Side-chain changes in a minibinder against a Bacteroidota transglutaminase

The starting design is a 77-residue helical minibinder that meets its target, a transglutaminase from Bacteroidota, through its N-terminal loop and its first and third helices.

Target sequence: MSEYLQPTSFFDGEHPQVGVFTDAHVDADSLVDRAVQIYQAVRDEFQYQPFDIRLKAEQLHSSQICNKGFGHCIDKASFLISCCRHLGIPARLGLARVRNHVGTERLEQILGTNVLVPHGYVEMYLDDKWVKCTPAFDKGMCRKLGVEVLEFNGKDDSIFQPYDREGADFMEYLEDYGTFADLPLDFIIELMKKEYPQFFDGTGFIRLL

Starting design: MILEYLTPEEYADIYRDAAKDVEEVGDPETLRRFAEKAIEYLRAGDLDNYYRLMRLFLAAVYGDPEAARELREALRE

Co-folded model of the target and the binder:
Amino acid sequence: MSEYLQPTSFFDGEHPQVGVFTDAHVDADSLVDRAVQIYQAVRDEFQYQPFDIRLKAEQLHSSQICNKGFGHCIDKASFLISCCRHLGIPARLGLARVRNHVGTERLEQILGTNVLVPHGYVEMYLDDKWVKCTPAFDKGMCRKLGVEVLEFNGKDDSIFQPYDREGADFMEYLEDYGTFADLPLDFIIELMKKEYPQFFDGTGFIRLL
Amino acid sequence: MILEYLTPEEYADIYRDAAKDVEEVGDPETLRRFAEKAIEYLRAGDLDNYYRLMRLFLAAVYGDPEAARELREALRE
Repeated sequence: MSEYLQPTSFFDGEHPQVGVFTDAHVDADSLVDRAVQIYQAVRDEFQYQPFDIRLKAEQLHSSQICNKGFGHCIDKASFLISCCRHLGIPARLGLARVRNHVGTERLEQILGTNVLVPHGYVEMYLDDKWVKCTPAFDKGMCRKLGVEVLEFNGKDDSIFQPYDREGADFMEYLEDYGTFADLPLDFIIELMKKEYPQFFDGTGFIRLL
Repeated sequence: MILEYLTPEEYADIYRDAAKDVEEVGDPETLRRFAEKAIEYLRAGDLDNYYRLMRLFLAAVYGDPEAARELREALRE
């Protein structure tokens, strides 16, 4: 359990911005209520932007989102983990292969597929169990797309965004790559090379289409 | 990263549907100028200005008129 409470190389919970952010948004007494507060804050204070993909280690510390103001699913998951650990909540990164049906049509055209690899989600250890959440889609984006935000109550898994307007799932989880105590950058790059080989050459990680 | 390798037209296409209903930013020329400026900042390594531009754009797309005005001023520079 201690490995999910400690700051790590990428989950840089000792960075002052983590403490500043958590102190501004969390005032509840119980760990479950703190988890709900910090989930909502990370979900809504940073706009979802899936196209700013960085593969250099120095650009991937979780606190960088405070300078950016936006992030993709892994950026937001990483910062939530750092905030959780700062609050004494064991947290870890989950990675999955997913099919996304909403809000990414242009990314799908660029990638040649609606399969996103990898999608990042968070597991928090609350009341003797791991519960899943994803803070990816902020309420502003959800309002513009006409979908409800993904709520998290600290008790039930919350990774299936409702897509009630058309009856289809917003995101389908196709394969689970497991959970990690720190950002597994080499593994993420390996997954991306397999799924999107057209973006990688012999010397670089990503090329233009 | 993928964004800095896109042409301005490809970059603008990413945001066309999100911006189409927002008068200040939804026209093709404004989207292209946004994309050109964003790519310029990324290629120069000017991340502070890239982040500022992107926050303004996203806020404008969500309907913030002050952000839309500031975005248009930033695109003239």

The binder's loop lies along target F51 to R54 and reaches F199, I206 and L208. Helix 1 sits against target Q49, F51, R106 and I110, while helix 3 runs from target K68 and F70 past Q47 to K144. All structures and binding effects here are computed estimates that only experiments could confirm. Each variant is built on, and compared with, the best design so far, called the template.

Once M1S+L6E+D17G is introduced, the predicted interaction weakens. Binder M1 lies against target D52, I53 and R54, whereas serine only grazes I53. Glycine at 17 gives up the salt bridge to target R106, and E6 finds little to hold. Both the lost packing and the lost charge pair could contribute.

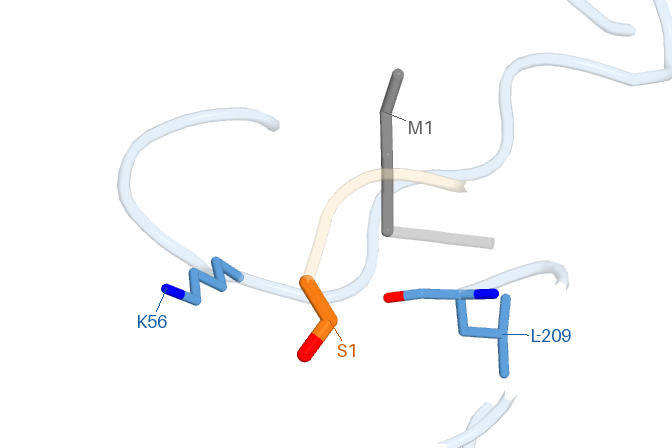
M1S near target K56 and L209, with the old binder overlaid on the new pose; old side chains are gray, new ones orange and target residues blue. These views use one predicted model apiece and draw its polar contacts as dashes; a bond that most other predictions lack is treated as absent in the text.

For Y15M+Y62W, estimated affinity declines from the template's. Methionine at 15 still meets target F51 but loses the hydrogen bond to Q49. Tryptophan at 62 keeps target Q47 and G140 while letting go of M141 and K144, so the bigger ring covers less of the site.

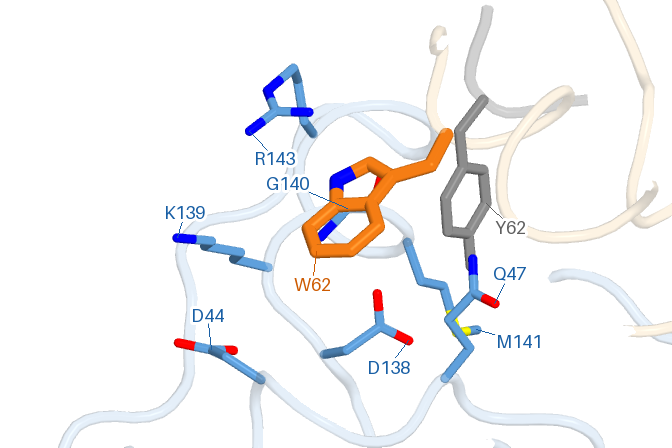
Y62W with target Q47, G140, M141 and R143.

The modelled interaction with the I2F+Y51D+Y62D variant benefits. Binder F2 reaches target I53, I206 and L208, where isoleucine touched F199 and I206. The aspartates trade aromatic packing for salt bridges, D51 to target R54 and D62 to target R143. Each also sits near a target aspartate, D52 and D138 respectively, but any repulsion is apparently outweighed. The credit can't be divided, and all three mutations enter the template.

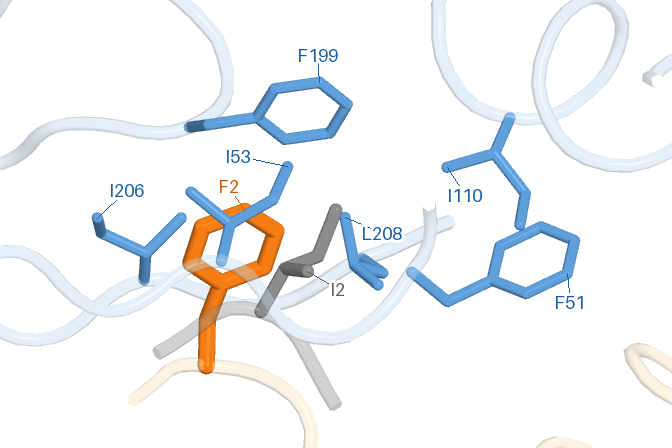
I2F among target F51, I53, I110, F199, I206 and L208.

After I14L+Y15F, binding is predicted to be better than the template's. Leucine touches target F51 and I110 just as isoleucine did. Phenylalanine stays against target Q49 and F51 without tyrosine's hydrogen bond, so that bond looks dispensable when the ring remains. Binder D51 also picks up target F70. A subtly better hydrophobic fit is plausible, and both mutations are carried forward.

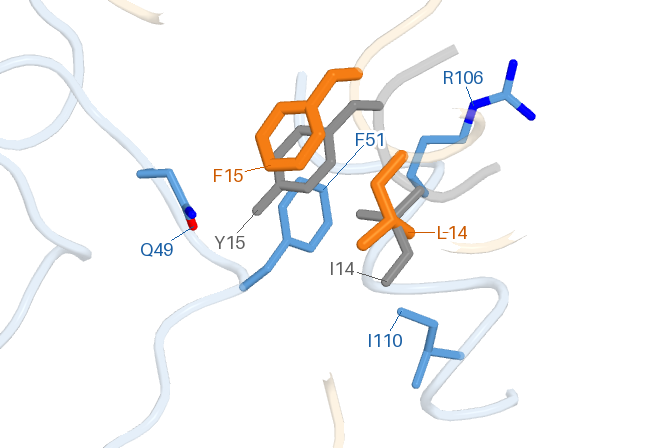
I14L and Y15F beside target Q49, F51, R106 and I110.

With T7S+N49S+V61I in place, the computed interaction is essentially unaltered. Binder positions 7 and 49 have no lasting hold on the target before or after. I61 repeats valine's packing and backbone hydrogen bond with target K144, so its extra carbon brings no new partner. The template stays as it is.

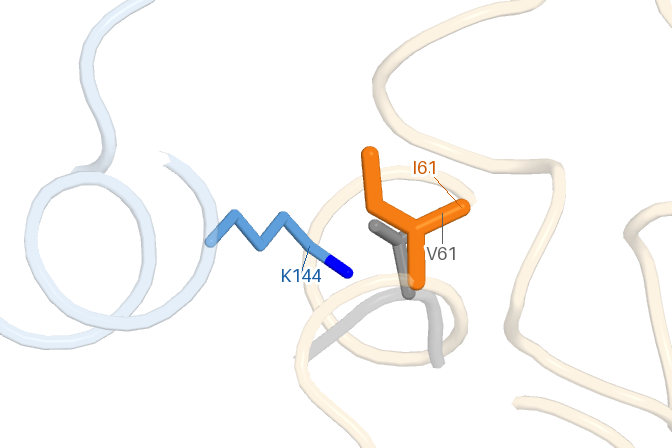
V61I next to target K144.

D51F+M54L+L58K brings a steep decline in predicted affinity. Position 51 loses its salt bridge to target R54, and L54 only brushes target F70. Lysine at 58 leaves leucine's place against target Q47, Q49 and F70 for K68 and G69. The binder shifts, and its F15 comes off target Q49 and F51. Removing an acid and adding a base probably suits this lysine- and arginine-bearing surface poorly.

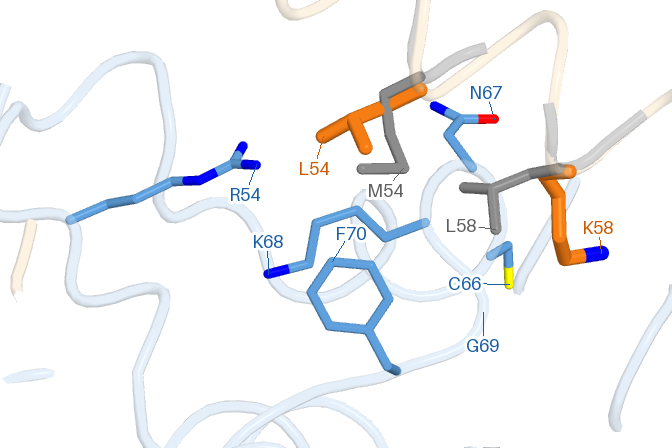
L58K and M54L near target R54, K68, G69 and F70, with the old binder overlaid on the new pose.

The interaction between the target and the F2Q+Y50W+A59M variant is expected to suffer. Polar glutamine merely skims the region where F2 rests against target F51, I206 and L208. W50 gains packing with target D52 and F70, but M59 loses the backbone hydrogen bond to target Q47. The added bulk on helix 3 does not seem to repay these losses.

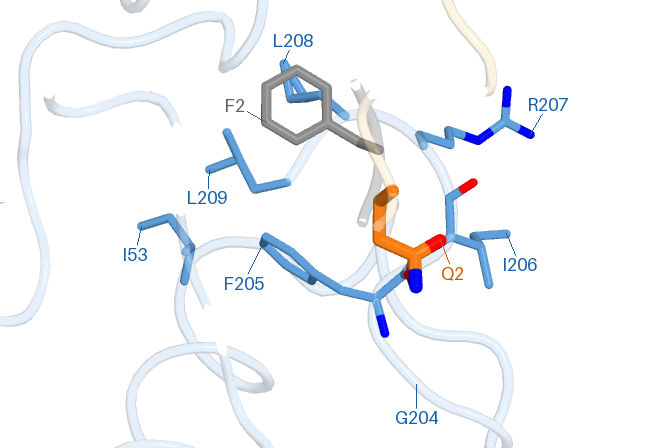
F2Q near target I53, I206, R207 and L208.

Modelled binding after L14N+F15W+D62E is worse than the template's. N14 exchanges target I110 for contact with R106, including a hydrogen bond, while binder D17 loses its salt bridge to that arginine. W15 keeps the same partners. E62 retains the charge but loses the bridge to target R143 and remains near D138, which suggests that side-chain length matters here.

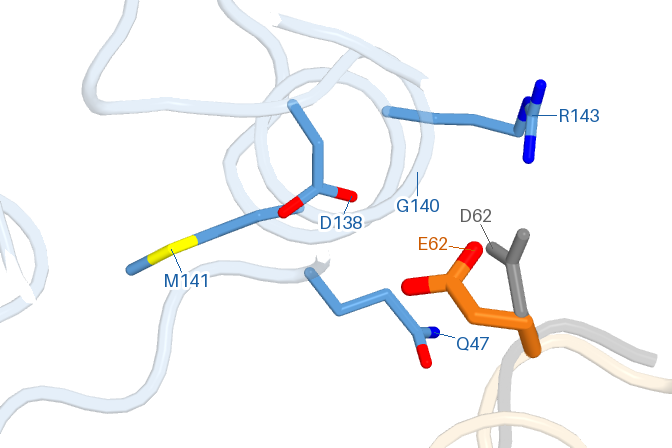
D62E with target Q47, D138, G140 and R143.

Once F2M+R55D is introduced, the predicted interaction weakens sharply. In the template, R55 hydrogen-bonds to the backbone of target N67 and K68 and lies along K68, G69 and F70. Aspartate is much shorter and cannot donate those bonds, and methionine lacks F2's flat ring. The variant has no reliable placement on the target, so this explanation rests on the old contacts alone.

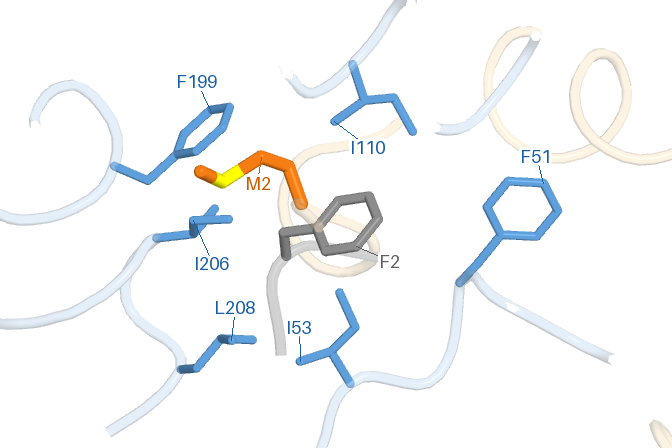
F2M, overlaid on the earlier design's pose, with target F51, I53, I206 and L208.

With F2D+L14E+L47S, estimated affinity falls far below the template's. D2 loses steady contact with the target, and E14 only grazes target F51, R106 and I110, where leucine fitted against F51 and I110. S47 gives up what was already a faint contact. The pose moves, probably because two carboxylates now replace residues that covered hydrophobic surface.

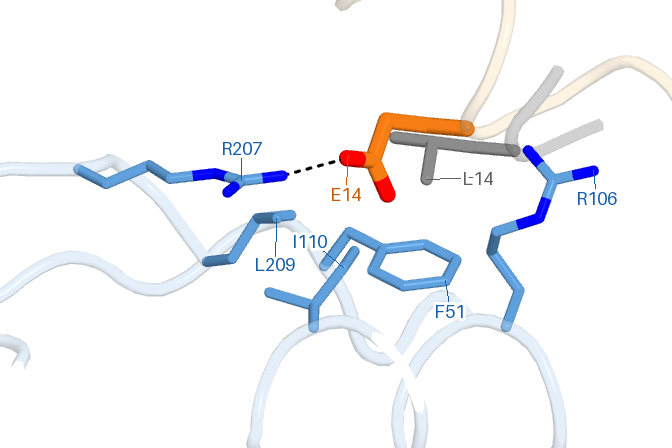
L14E near target F51, R106 and I110.

The computed interaction with the D13Q+L14M+D51W variant suffers badly. Q13 loses the backbone hydrogen bond to target R106, M14 swaps target I110 for R106, and the bridge from binder D17 disappears. W51 lies against target N67, K68 and F70 but cannot pair with R54's charge. Ring packing appears to be poor compensation for the lost polar contacts.

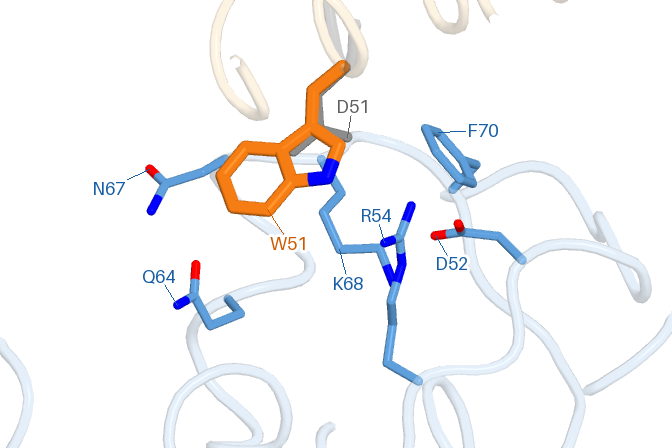
D51W with target R54, N67, K68 and F70.

After R55L+L58K, predicted binding is far worse than the template's. L55 touches target N67 but cannot make arginine's hydrogen bonds. K58 again abandons target Q47, Q49 and F70 for K68 and G69, and the binder again shifts, loosening helix 1 from target F51 and I110. The same pattern in both L58K variants makes lysine a likely culprit, though it is never tested alone.

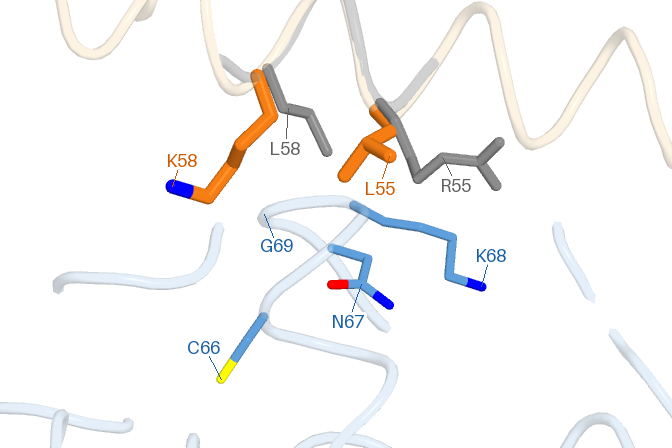
L58K and R55L near target N67, K68 and G69, with the old binder overlaid on the new pose.

Introducing F2D+F15L+R16F weakens the modelled interaction. D2 keeps only a faint touch on target I206, and L15 holds target F51 but loses Q49. F16 removes a positive charge near target R106, which ought to help, yet it hardly engages the target. The pose shifts, and any relief is presumably outweighed by losing the rings at 2 and 15.

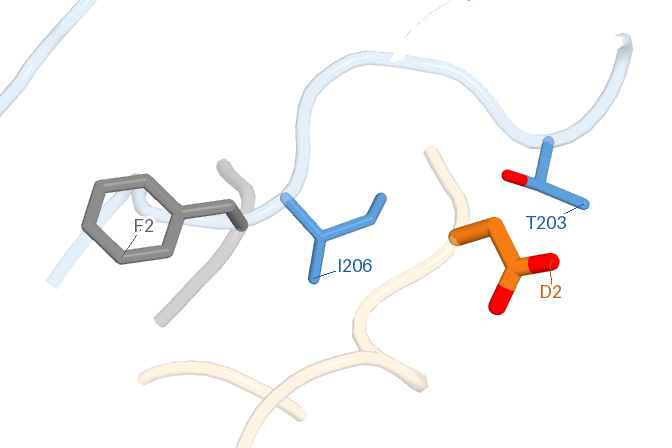
F2D near target T203 and I206, with the old binder overlaid on the new pose.

For Y11V+I39L+V61I, predicted affinity improves on the template's. Binder positions 11 and 39 have no steady target contact either way, and I61 meets target K144 as valine does. The differences appear elsewhere: binder F2 gains a backbone-to-backbone hydrogen bond with target I53 and contact with L107, while binder L14 loses target I110. Since V61I was earlier part of a neutral variant, an indirect effect of 11 or 39 is possible, but the local contacts don't explain the gain. All three join the template.

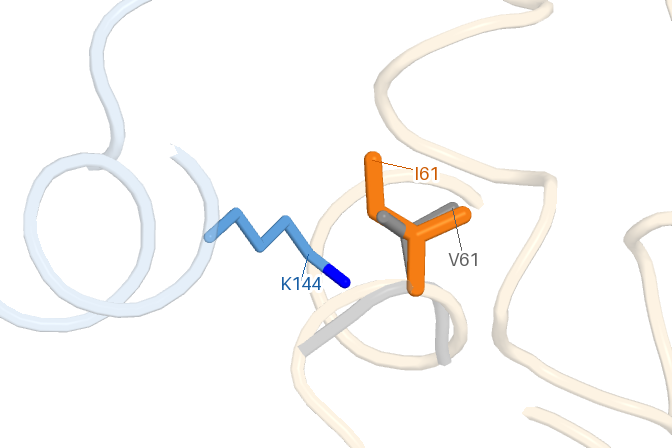
V61I beside target K144.

The interaction with the F2Y+L47A+A59S variant is predicted to suffer heavily. F2 now nestles among target F51, I53, L107, I110, F199, I206 and L208. Tyrosine keeps only I53 and L208 and loses the backbone hydrogen bond, perhaps because its hydroxyl is unwelcome in so hydrophobic a site. Binder Y5 also comes off target I206 and R207. A47 loses target Q59, while position 59 changes little.

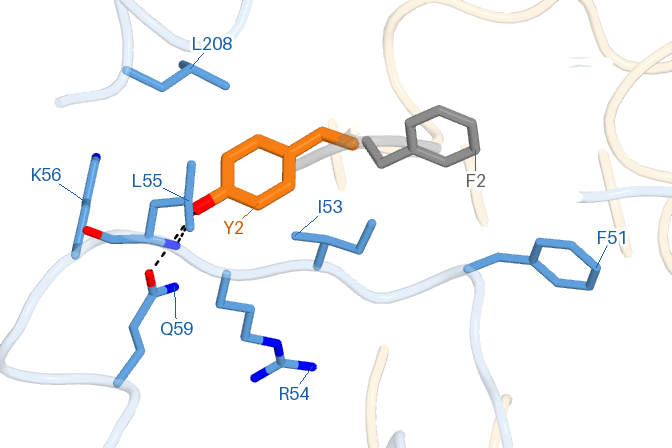
F2Y with target F51, I53, R54 and L208.

Computed binding after D13E+L58F is worse than the template's. E13 keeps the salt bridge to target R106 but loses the backbone hydrogen bond. F58 retains leucine's neighbours, target Q47, Q49 and F70, yet loses the backbone hydrogen bond to Q47. Both mutations preserve the general chemistry, so the larger side chains may simply disturb the fit.

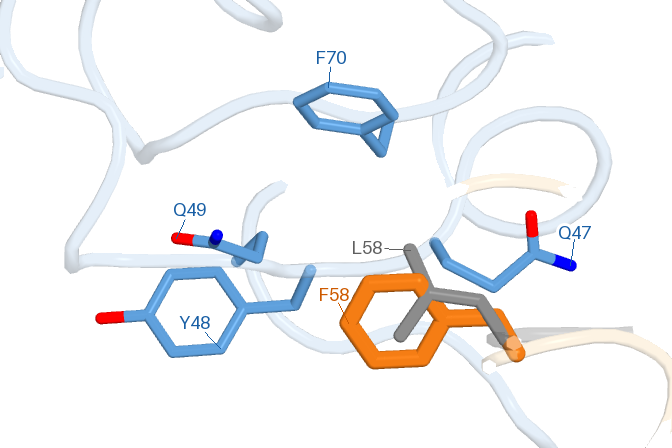
L58F among target Q47, Y48, Q49 and F70.

Once F15L+D51Y+D62S is introduced, the interaction is expected to weaken greatly. L15 again loses target Q49. Y51 offers target R54 a hydrogen bond in place of the salt bridge, and S62 touches target G140 but no longer holds R143. Losing both charge pairs is a likely cause, even though tyrosine adds packing with target N67 and F70.

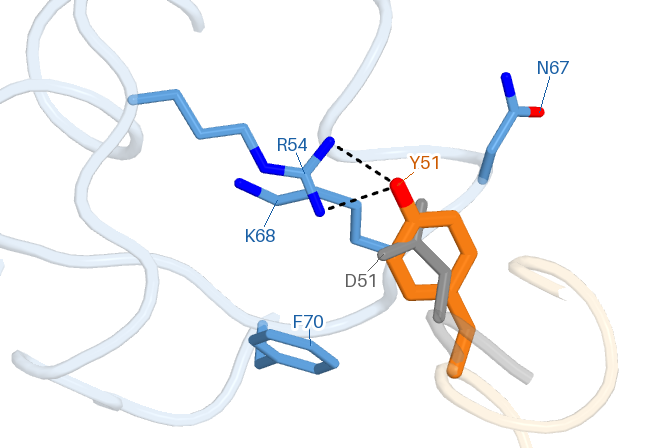
D51Y with target R54, N67, K68 and F70.

M1E+D13Q gives a decline in estimated affinity. E1 trades target I53 for R54 and puts a negative charge beside D52. Q13 still lies against target R106 but has neither the salt bridge nor the backbone hydrogen bond. Both changes look electrostatically unfavorable.

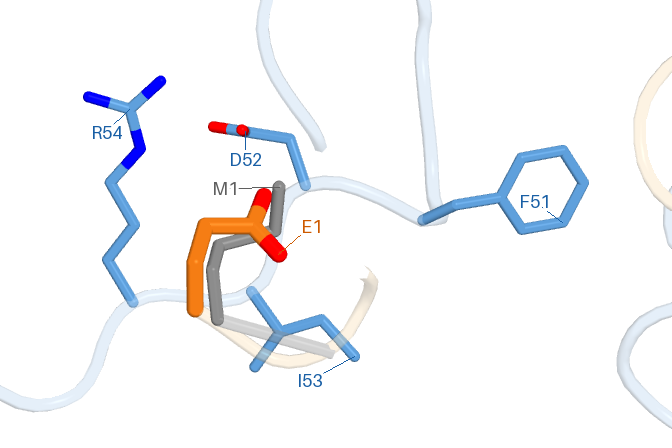
M1E near target F51, D52, I53 and R54.

The best design overall carries I2F+Y11V+I14L+Y15F+I39L+Y51D+V61I+Y62D. It is predicted to bind far better than the start, with a confidently modelled interface.

Final design: MFLEYLTPEEVADLFRDAAKDVEEVGDPETLRRFAEKALEYLRAGDLDNYDRLMRLFLAAIDGDPEAARELREALRE

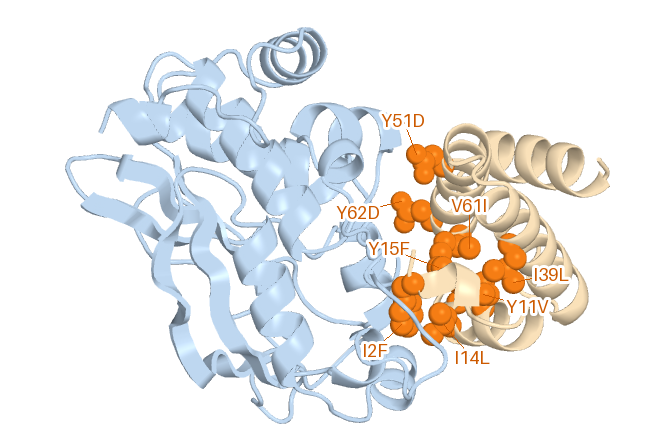
The final complex, with the target pale blue, the binder pale orange and side chains that differ from the start as orange spheres.

Because mutations always come in groups, the lessons for single positions are inferences. The predictions favor hydrophobic coverage of the patch around target F51: phenylalanine at binder position 2, reaching toward I53, I206 and L208, with leucine at 14, phenylalanine at 15 and methionine kept at 1. On helix 3, they favor L58 against target Q47, Q49 and F70, M54 beside it, and R55 donating hydrogen bonds to the target's N67 and K68 backbone. Either valine or isoleucine seems to suit 61, next to target K144.

Around these contacts, the predictions favor aspartates facing the target's arginines: binder D13 and D17 for R106, D51 for R54 and D62 for R143. They argue against polar or charged side chains at 2 and 14, even tyrosine at 2, as well as lysine at 58, replacing R55, and returning to aromatics at 51. Keeping the charge may not be enough either, since the variants with glutamate at 13 or 62 each lose a polar contact and are predicted to bind less well.